The starting design is a 78-residue minibinder that lays a long strand between strands of its target, an auto-transporter adhesin head GIN domain-containing protein from Bacteroidota.

Target: MKKCILASLVLAGFVTLKAQQNVTLNVRLKPIQTLVVNNTQKVVNLDYVTKDDYANGVSSVNADHLSIYSTGGFQVKVKSANAALQNGAKNIQANTIQIKASAGTEAVNGAQYAQNVQLSANEATLVTSANGGVNKKINIEYKGAGANAYLDNYIAGQDPTVYTTELTYTIISQ

Starting design: GIEYDSENNSLTVTYPDGTQRLFLFVRLRIRFPSEDNAGGNEEEEEEYERELQQDLEELQESMEELAEELEEELERQQ

The binder's third strand, including Arg21 through Phe32, makes backbone hydrogen bonds along both edges, while its helix rests against target Lys42, Val43 and Glu166. All structures and binding outcomes here are computed, not measured. Throughout, swapped residues belong to the binder, and the residues they touch belong to the target.

## Variant 1: L28P/F32R

Binder Leu28 sits among target Val44, Leu46, Ile97, Tyr142 and Leu167, and Phe32 among Tyr48, Tyr54, Tyr150 and Tyr163. What do proline and arginine do there?

Prediction: Predicted binding is far weaker, with no reliable pose. Proline probably disrupts strand pairing and arginine may bury a charge, but their effects cannot be separated.

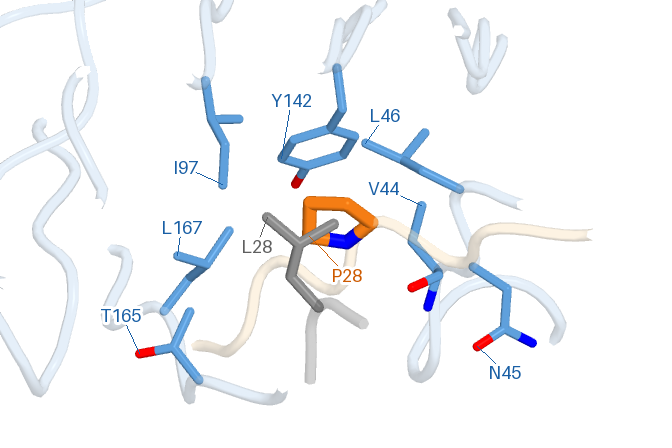
L28P overlaid on the earlier pose, with the old side chain gray, the new one orange and target residues, including Val44 and Leu167, blue. In every panel, a dashed line is a polar contact in that particular model; some don't hold up in repeat predictions, and the text doesn't count them.

## Variant 2: F32Y/L59A

Binder Phe32 lies in the target's tyrosine cluster, and helix residue Leu59 touches Glu166. How do tyrosine and alanine compare?

Prediction: The variant comes out far behind the start and cannot be placed confidently. No contacts are available to explain why.

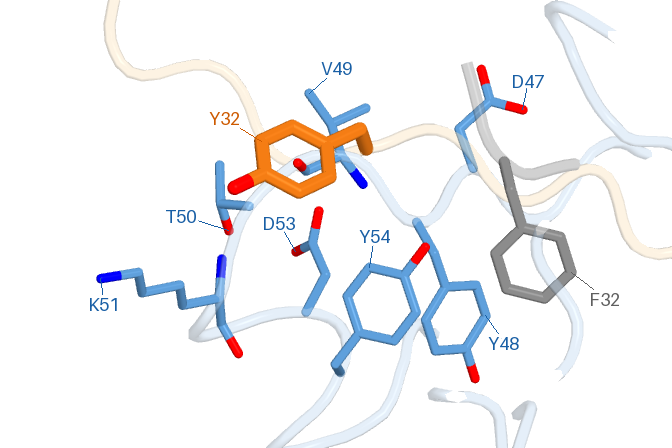
F32Y overlaid on the earlier pose, near target Tyr48 and Tyr54.

## Variant 3: F25L/P33G

Binder Phe25 touches target Thr168, and Pro33, just past the strand, touches Val49 and Pro160. What follows from shrinking both?

Prediction: The pair is predicted to improve binding and is carried forward. Leu25 still touches Thr168, and Gly33 gains a backbone hydrogen bond with Tyr48, although the loop loses hydrogen bonds to target Asp159. Glycine's flexibility may let the strand pairing extend.

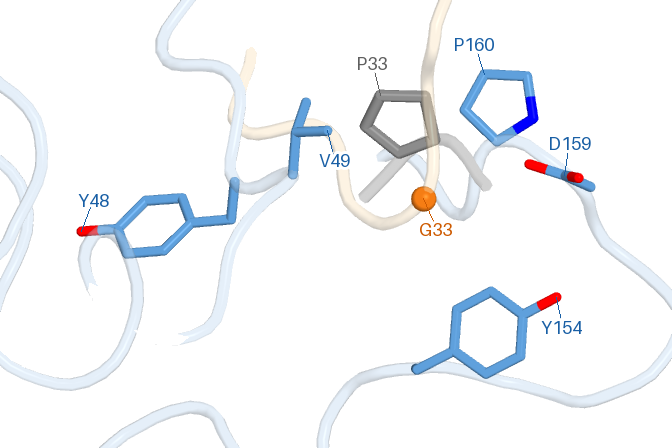
P33G near target Tyr48, Val49 and Pro160.

## Variant 4: L24M/L28R

Binder Leu24 lies against target Leu35, Val36, Val37 and Tyr169, while Leu28 fills its hydrophobic pocket. How do methionine and arginine fare?

Prediction: By the model, the variant is far less likely to bind than the best design so far, and its placement is uncertain. A buried charge at 28 is a plausible cause.

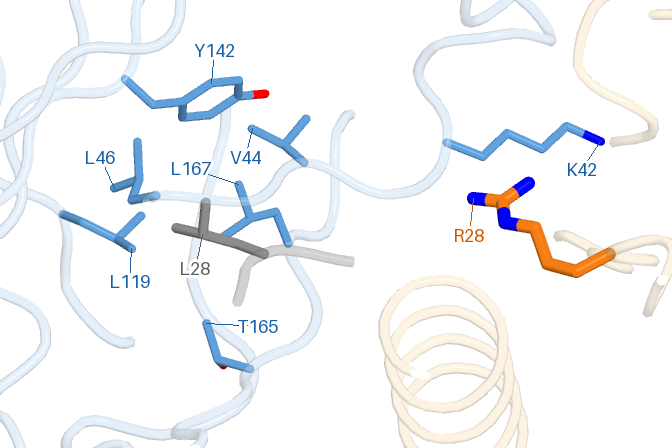
L28R overlaid on the earlier pose, near target Leu46 and Tyr142.

## Variant 5: L28W/D55N

Binder Leu28 reaches target Ile97 and Tyr142, and helix residue Asp55 touches Val43. What if they become tryptophan and asparagine?

Prediction: The swaps are predicted to impair binding greatly, and no dependable pose emerges. Tryptophan is hydrophobic but may be too large for the pocket.

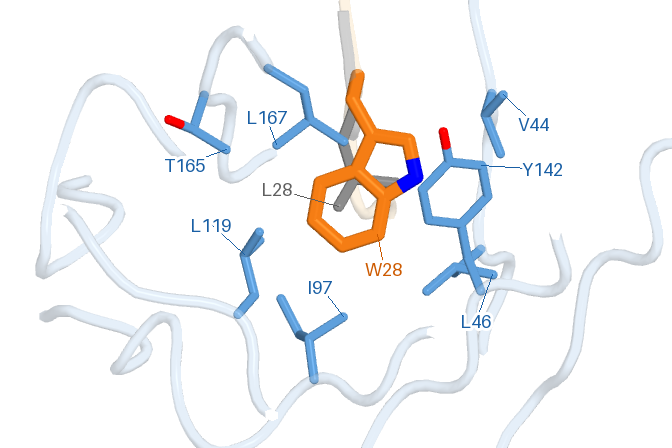
L28W among target Leu46, Ile97 and Tyr142.

## Variant 6: L28S/R29Y

Beside the binder's pocket residue Leu28, Arg29 lies against target Val162 and Thr164. What do serine and tyrosine change?

Prediction: Predicted binding is weaker. Both keep their backbone hydrogen bonds, and Tyr29 adds contacts with Val43 and Asn45, but Ser28 packs only against Leu167. The underfilled pocket probably outweighs those additions.

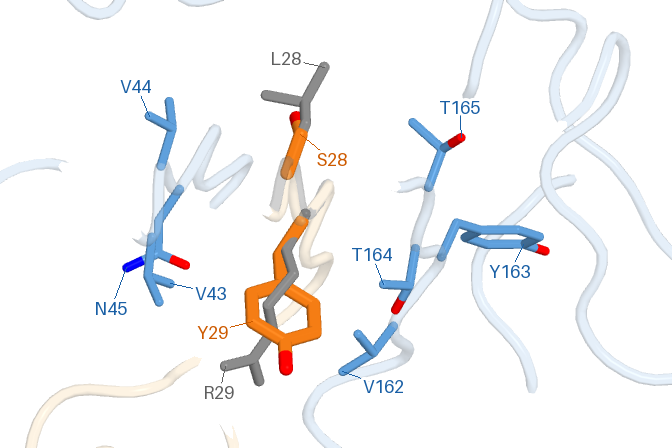
L28S/R29Y near target Val43, Val44 and Thr164.

## Variant 7: R27V/F32M

Binder Arg27 forms a salt bridge with target Glu166, and Phe32 contacts Ile92 and the tyrosines. Where do valine and methionine leave the design?

Prediction: It comes out behind in the prediction. Val27 loses the salt bridge and the Thr164 contact, while Met32 loses Tyr48 and Ile92. Either swap could contribute.

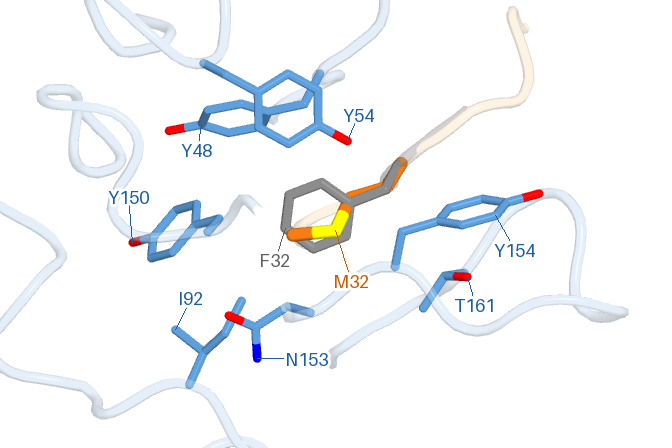
F32M near target Tyr48, Tyr54 and Ile92.

## Variant 8: F23I/I30D

Binder Phe23 touches target Thr168 and Thr170, and Ile30 nestles among Leu46, Tyr48, Ile92, Ile97 and Tyr150. What happens with isoleucine and aspartate?

Prediction: Binding is much less likely, by the model, which finds no convincing pose. Burying aspartate's charge among nonpolar side chains is the likelier problem.

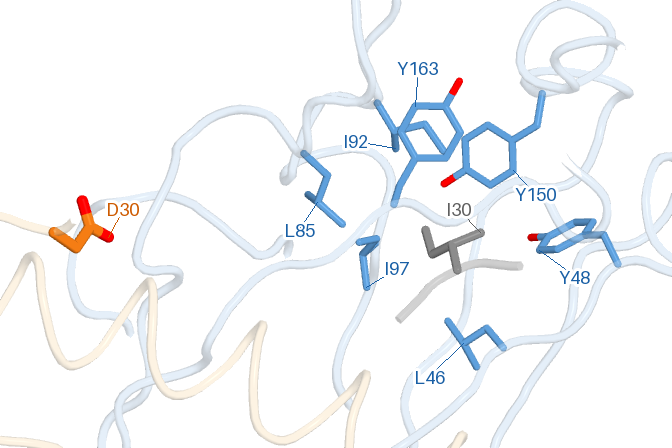
I30D overlaid on the earlier pose, near target Tyr48, Ile92 and Ile97.

## Variant 9: N9D/F32Y

Binder Asn9, on the second strand, has no steady target contact, whereas Phe32 sits in the tyrosine cluster. What do aspartate and tyrosine bring?

Prediction: Predicted binding is about the same, and neither swap is kept. Asp9 forms a salt bridge with Lys42. Tyr32 hydrogen-bonds to the Tyr150 backbone but loses Tyr48 and Ile92, so gains and losses may cancel. Tyrosine can evidently fit in this setting, suggesting that L59A or the earlier sequence mattered in variant 2.

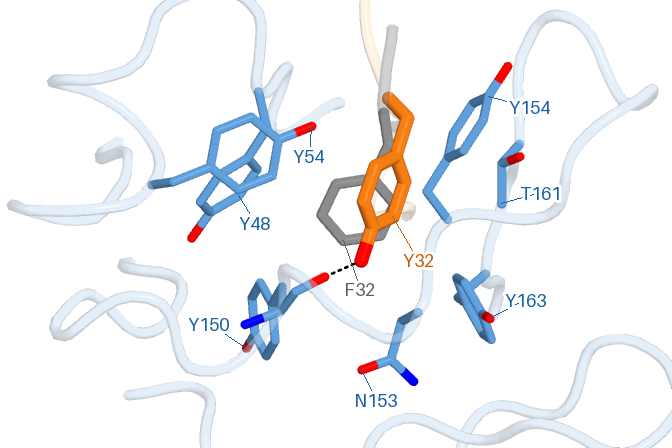
F32Y near target Tyr54, Tyr150 and Tyr154.

## Variant 10: R27V/L66Y

Binder Arg27 pairs with target Glu166, and helix residue Leu66 only grazes Thr168. How do valine and tyrosine perform?

Prediction: The variant comes out far behind. Val27 again gives up the salt bridge, and Tyr66 finds no lasting contact. Two setbacks with R27V suggest that the bridge matters, though neither isolates it.

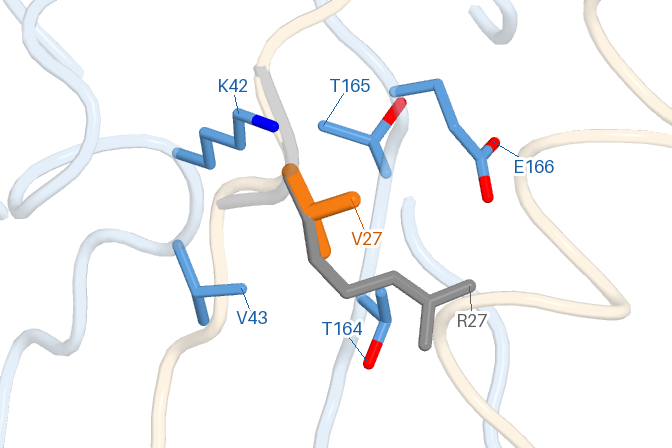
R27V near target Val43, Thr164 and Glu166.

## Variant 11: R27K/L28E

Binder Arg27 reaches target Glu166, while Leu28 points toward Leu46 and Ile97. What is the effect of lysine and glutamate?

Prediction: Predicted binding is much weaker, and the pose is unresolved. Lysine preserves the positive charge, so suspicion falls on glutamate in the hydrophobic pocket.

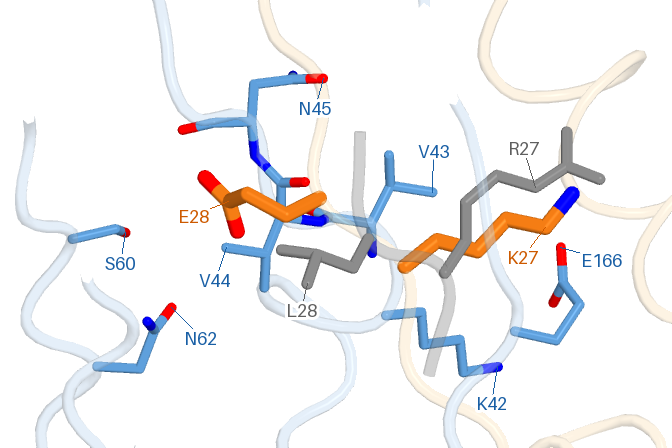
R27K/L28E overlaid on the earlier pose, near target Val44 and Glu166.

## Variant 12: F32W/L66K

Binder Phe32 is surrounded by target tyrosines, and Leu66 brushes Thr168. What comes of tryptophan and lysine?

Prediction: The pair is predicted to impair binding severely. Trp32 keeps the same partners, but binder Gly33 loses its hydrogen bond with Tyr48, and Lys66 lies near target Lys79. Crowding and charge repulsion may both play a part.

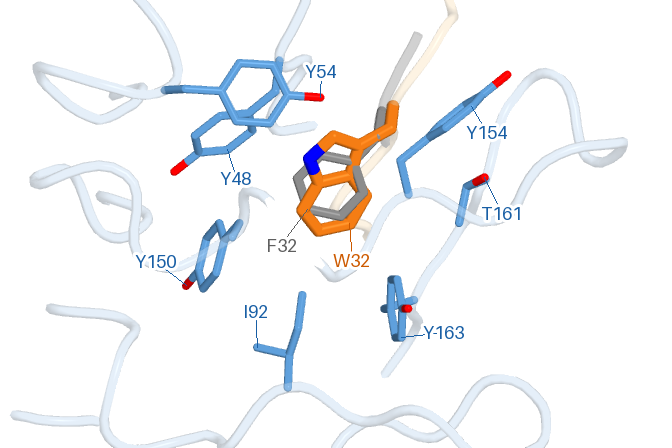
F32W among target Tyr48, Tyr54 and Tyr150.

## Variant 13: R21P/V26H

Binder Arg21 forms a salt bridge with target Glu123, and Val26 touches Val37, His65 and Tyr169. How does the design respond to proline and histidine?

Prediction: It is far less likely to bind, by the model, and has no trustworthy pose. Proline cannot keep the salt bridge and may distort the strand, while histidine may be too bulky or polar for valine's place.

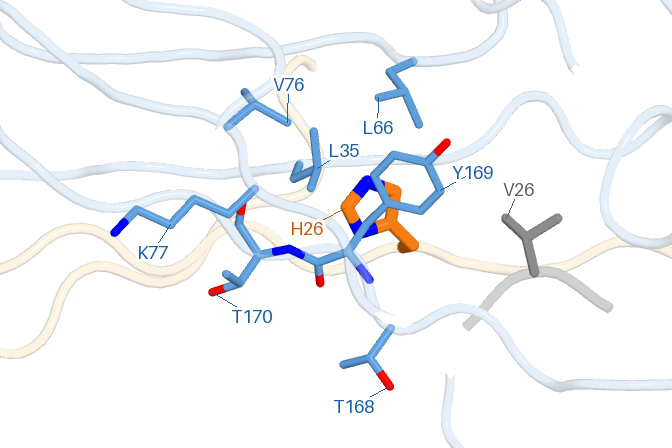
V26H overlaid on the earlier pose, near target Leu35 and Tyr169.

## Variant 14: L22V/F32P

Toward opposite ends of the binder strand, Leu22 touches target Thr34 and Leu35, and Phe32 meets the tyrosines. What do valine and proline do?

Prediction: The variant comes out ahead and becomes the best design so far. Val22 gains contact with Gln33 and backbone pairing with Ile171. Pro32 touches fewer residues but retains Tyr54, Tyr154 and Tyr163, and binder Gly33 adds a hydrogen bond to Tyr54. Proline may favorably shape the strand's end, though either swap could account for the gain.

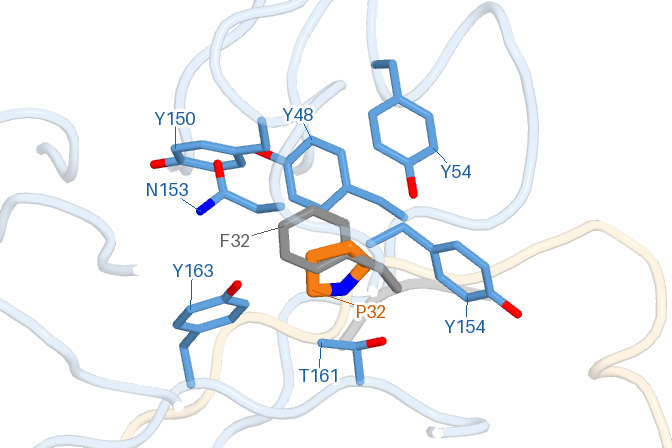
F32P near target Tyr54, Tyr154 and Tyr163.

## Variant 15: L28F/E35A

Binder Leu28 occupies its pocket, and loop residue Glu35 touches target Val49 and Thr50. How do phenylalanine and alanine compare?

Prediction: The variant comes out about level and is not kept. Phe28 retains all of leucine's partners, while Ala35 only skims Val49. The pocket appears to accept a ring smaller than tryptophan's.

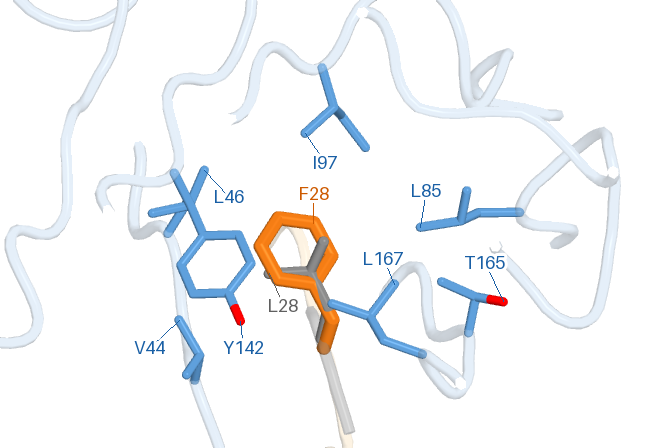
L28F among target Leu46, Ile97 and Tyr142.

## Variant 16: L24Q/P32M

Binder Leu24 rests on target Leu35 through Val37 and Tyr169, and Pro32 touches Tyr54 and Tyr163. What changes with glutamine and methionine?

Prediction: Predicted binding is essentially unchanged, so the best design so far stands. Gln24 trades packing against Tyr169 for a hydrogen bond to the Val37 backbone, and Met32 reaches Tyr150. Methionine seems tolerated here, which points toward R27V as the trouble in variant 7.

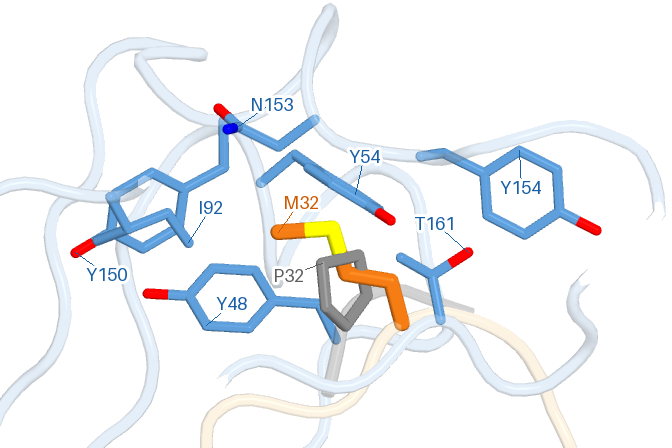
P32M near target Tyr54, Tyr150 and Tyr154.

## Variant 17: L28F/N37S

Binder Leu28 contacts the pocket around target Ile97, and loop residue Asn37 hydrogen-bonds to Asp159. What results from phenylalanine and serine?

Prediction: The variant is about as likely to bind, by the model, and is not adopted. Phe28 again keeps the pocket contacts, while Ser37 scarcely reaches Asp159, suggesting that this hydrogen bond contributes little.

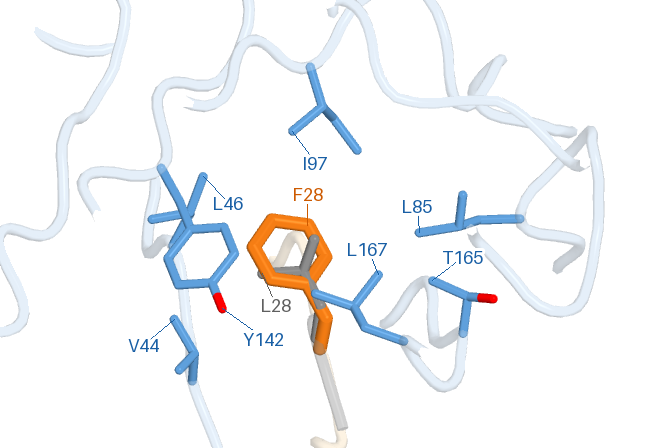
L28F near target Val44, Ile97 and Leu167.

## The final design

The best design overall is variant 14, which carries L22V/F25L/F32P/P33G. Its predicted binding is far stronger than the start's, and its interface is modelled with confidence.

Final design: GIEYDSENNSLTVTYPDGTQRVFLLVRLRIRPGSEDNAGGNEEEEEEYERELQQDLEELQESMEELAEELEEELERQQ

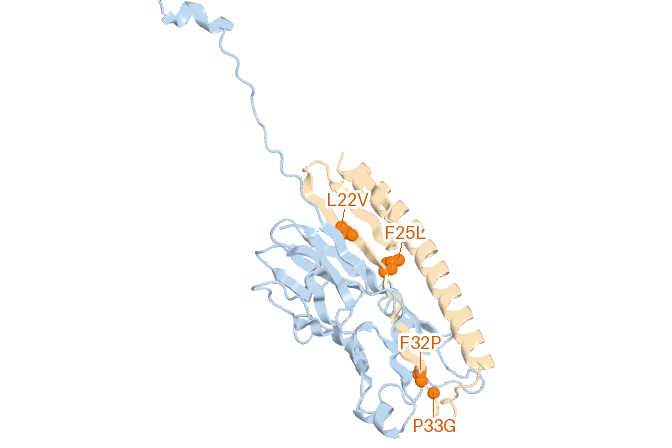
The final complex, with the target pale blue, the binder pale orange and side chains that differ from the start as orange spheres.

## What this target wants

The predictions favor a binder strand paired along both edges, with hydrophobic side chains at 26, 28 and 30. They favor leucine or phenylalanine at 28 and support keeping Val26 and Ile30, along with Arg27 opposite target Glu166. Binder position 24 accepts leucine or glutamine. Position 32 needs no aromatic ring: the favored design has Pro32 and Gly33 at the strand's end, together with Val22 and Leu25.

The predictions argue against charge at 28 or 30, against proline, serine or tryptophan at 28, and against the pairs R21P/V26H, F32W/L66K and F32Y/L59A. Because every variant changes two positions, each single-residue preference remains an inference.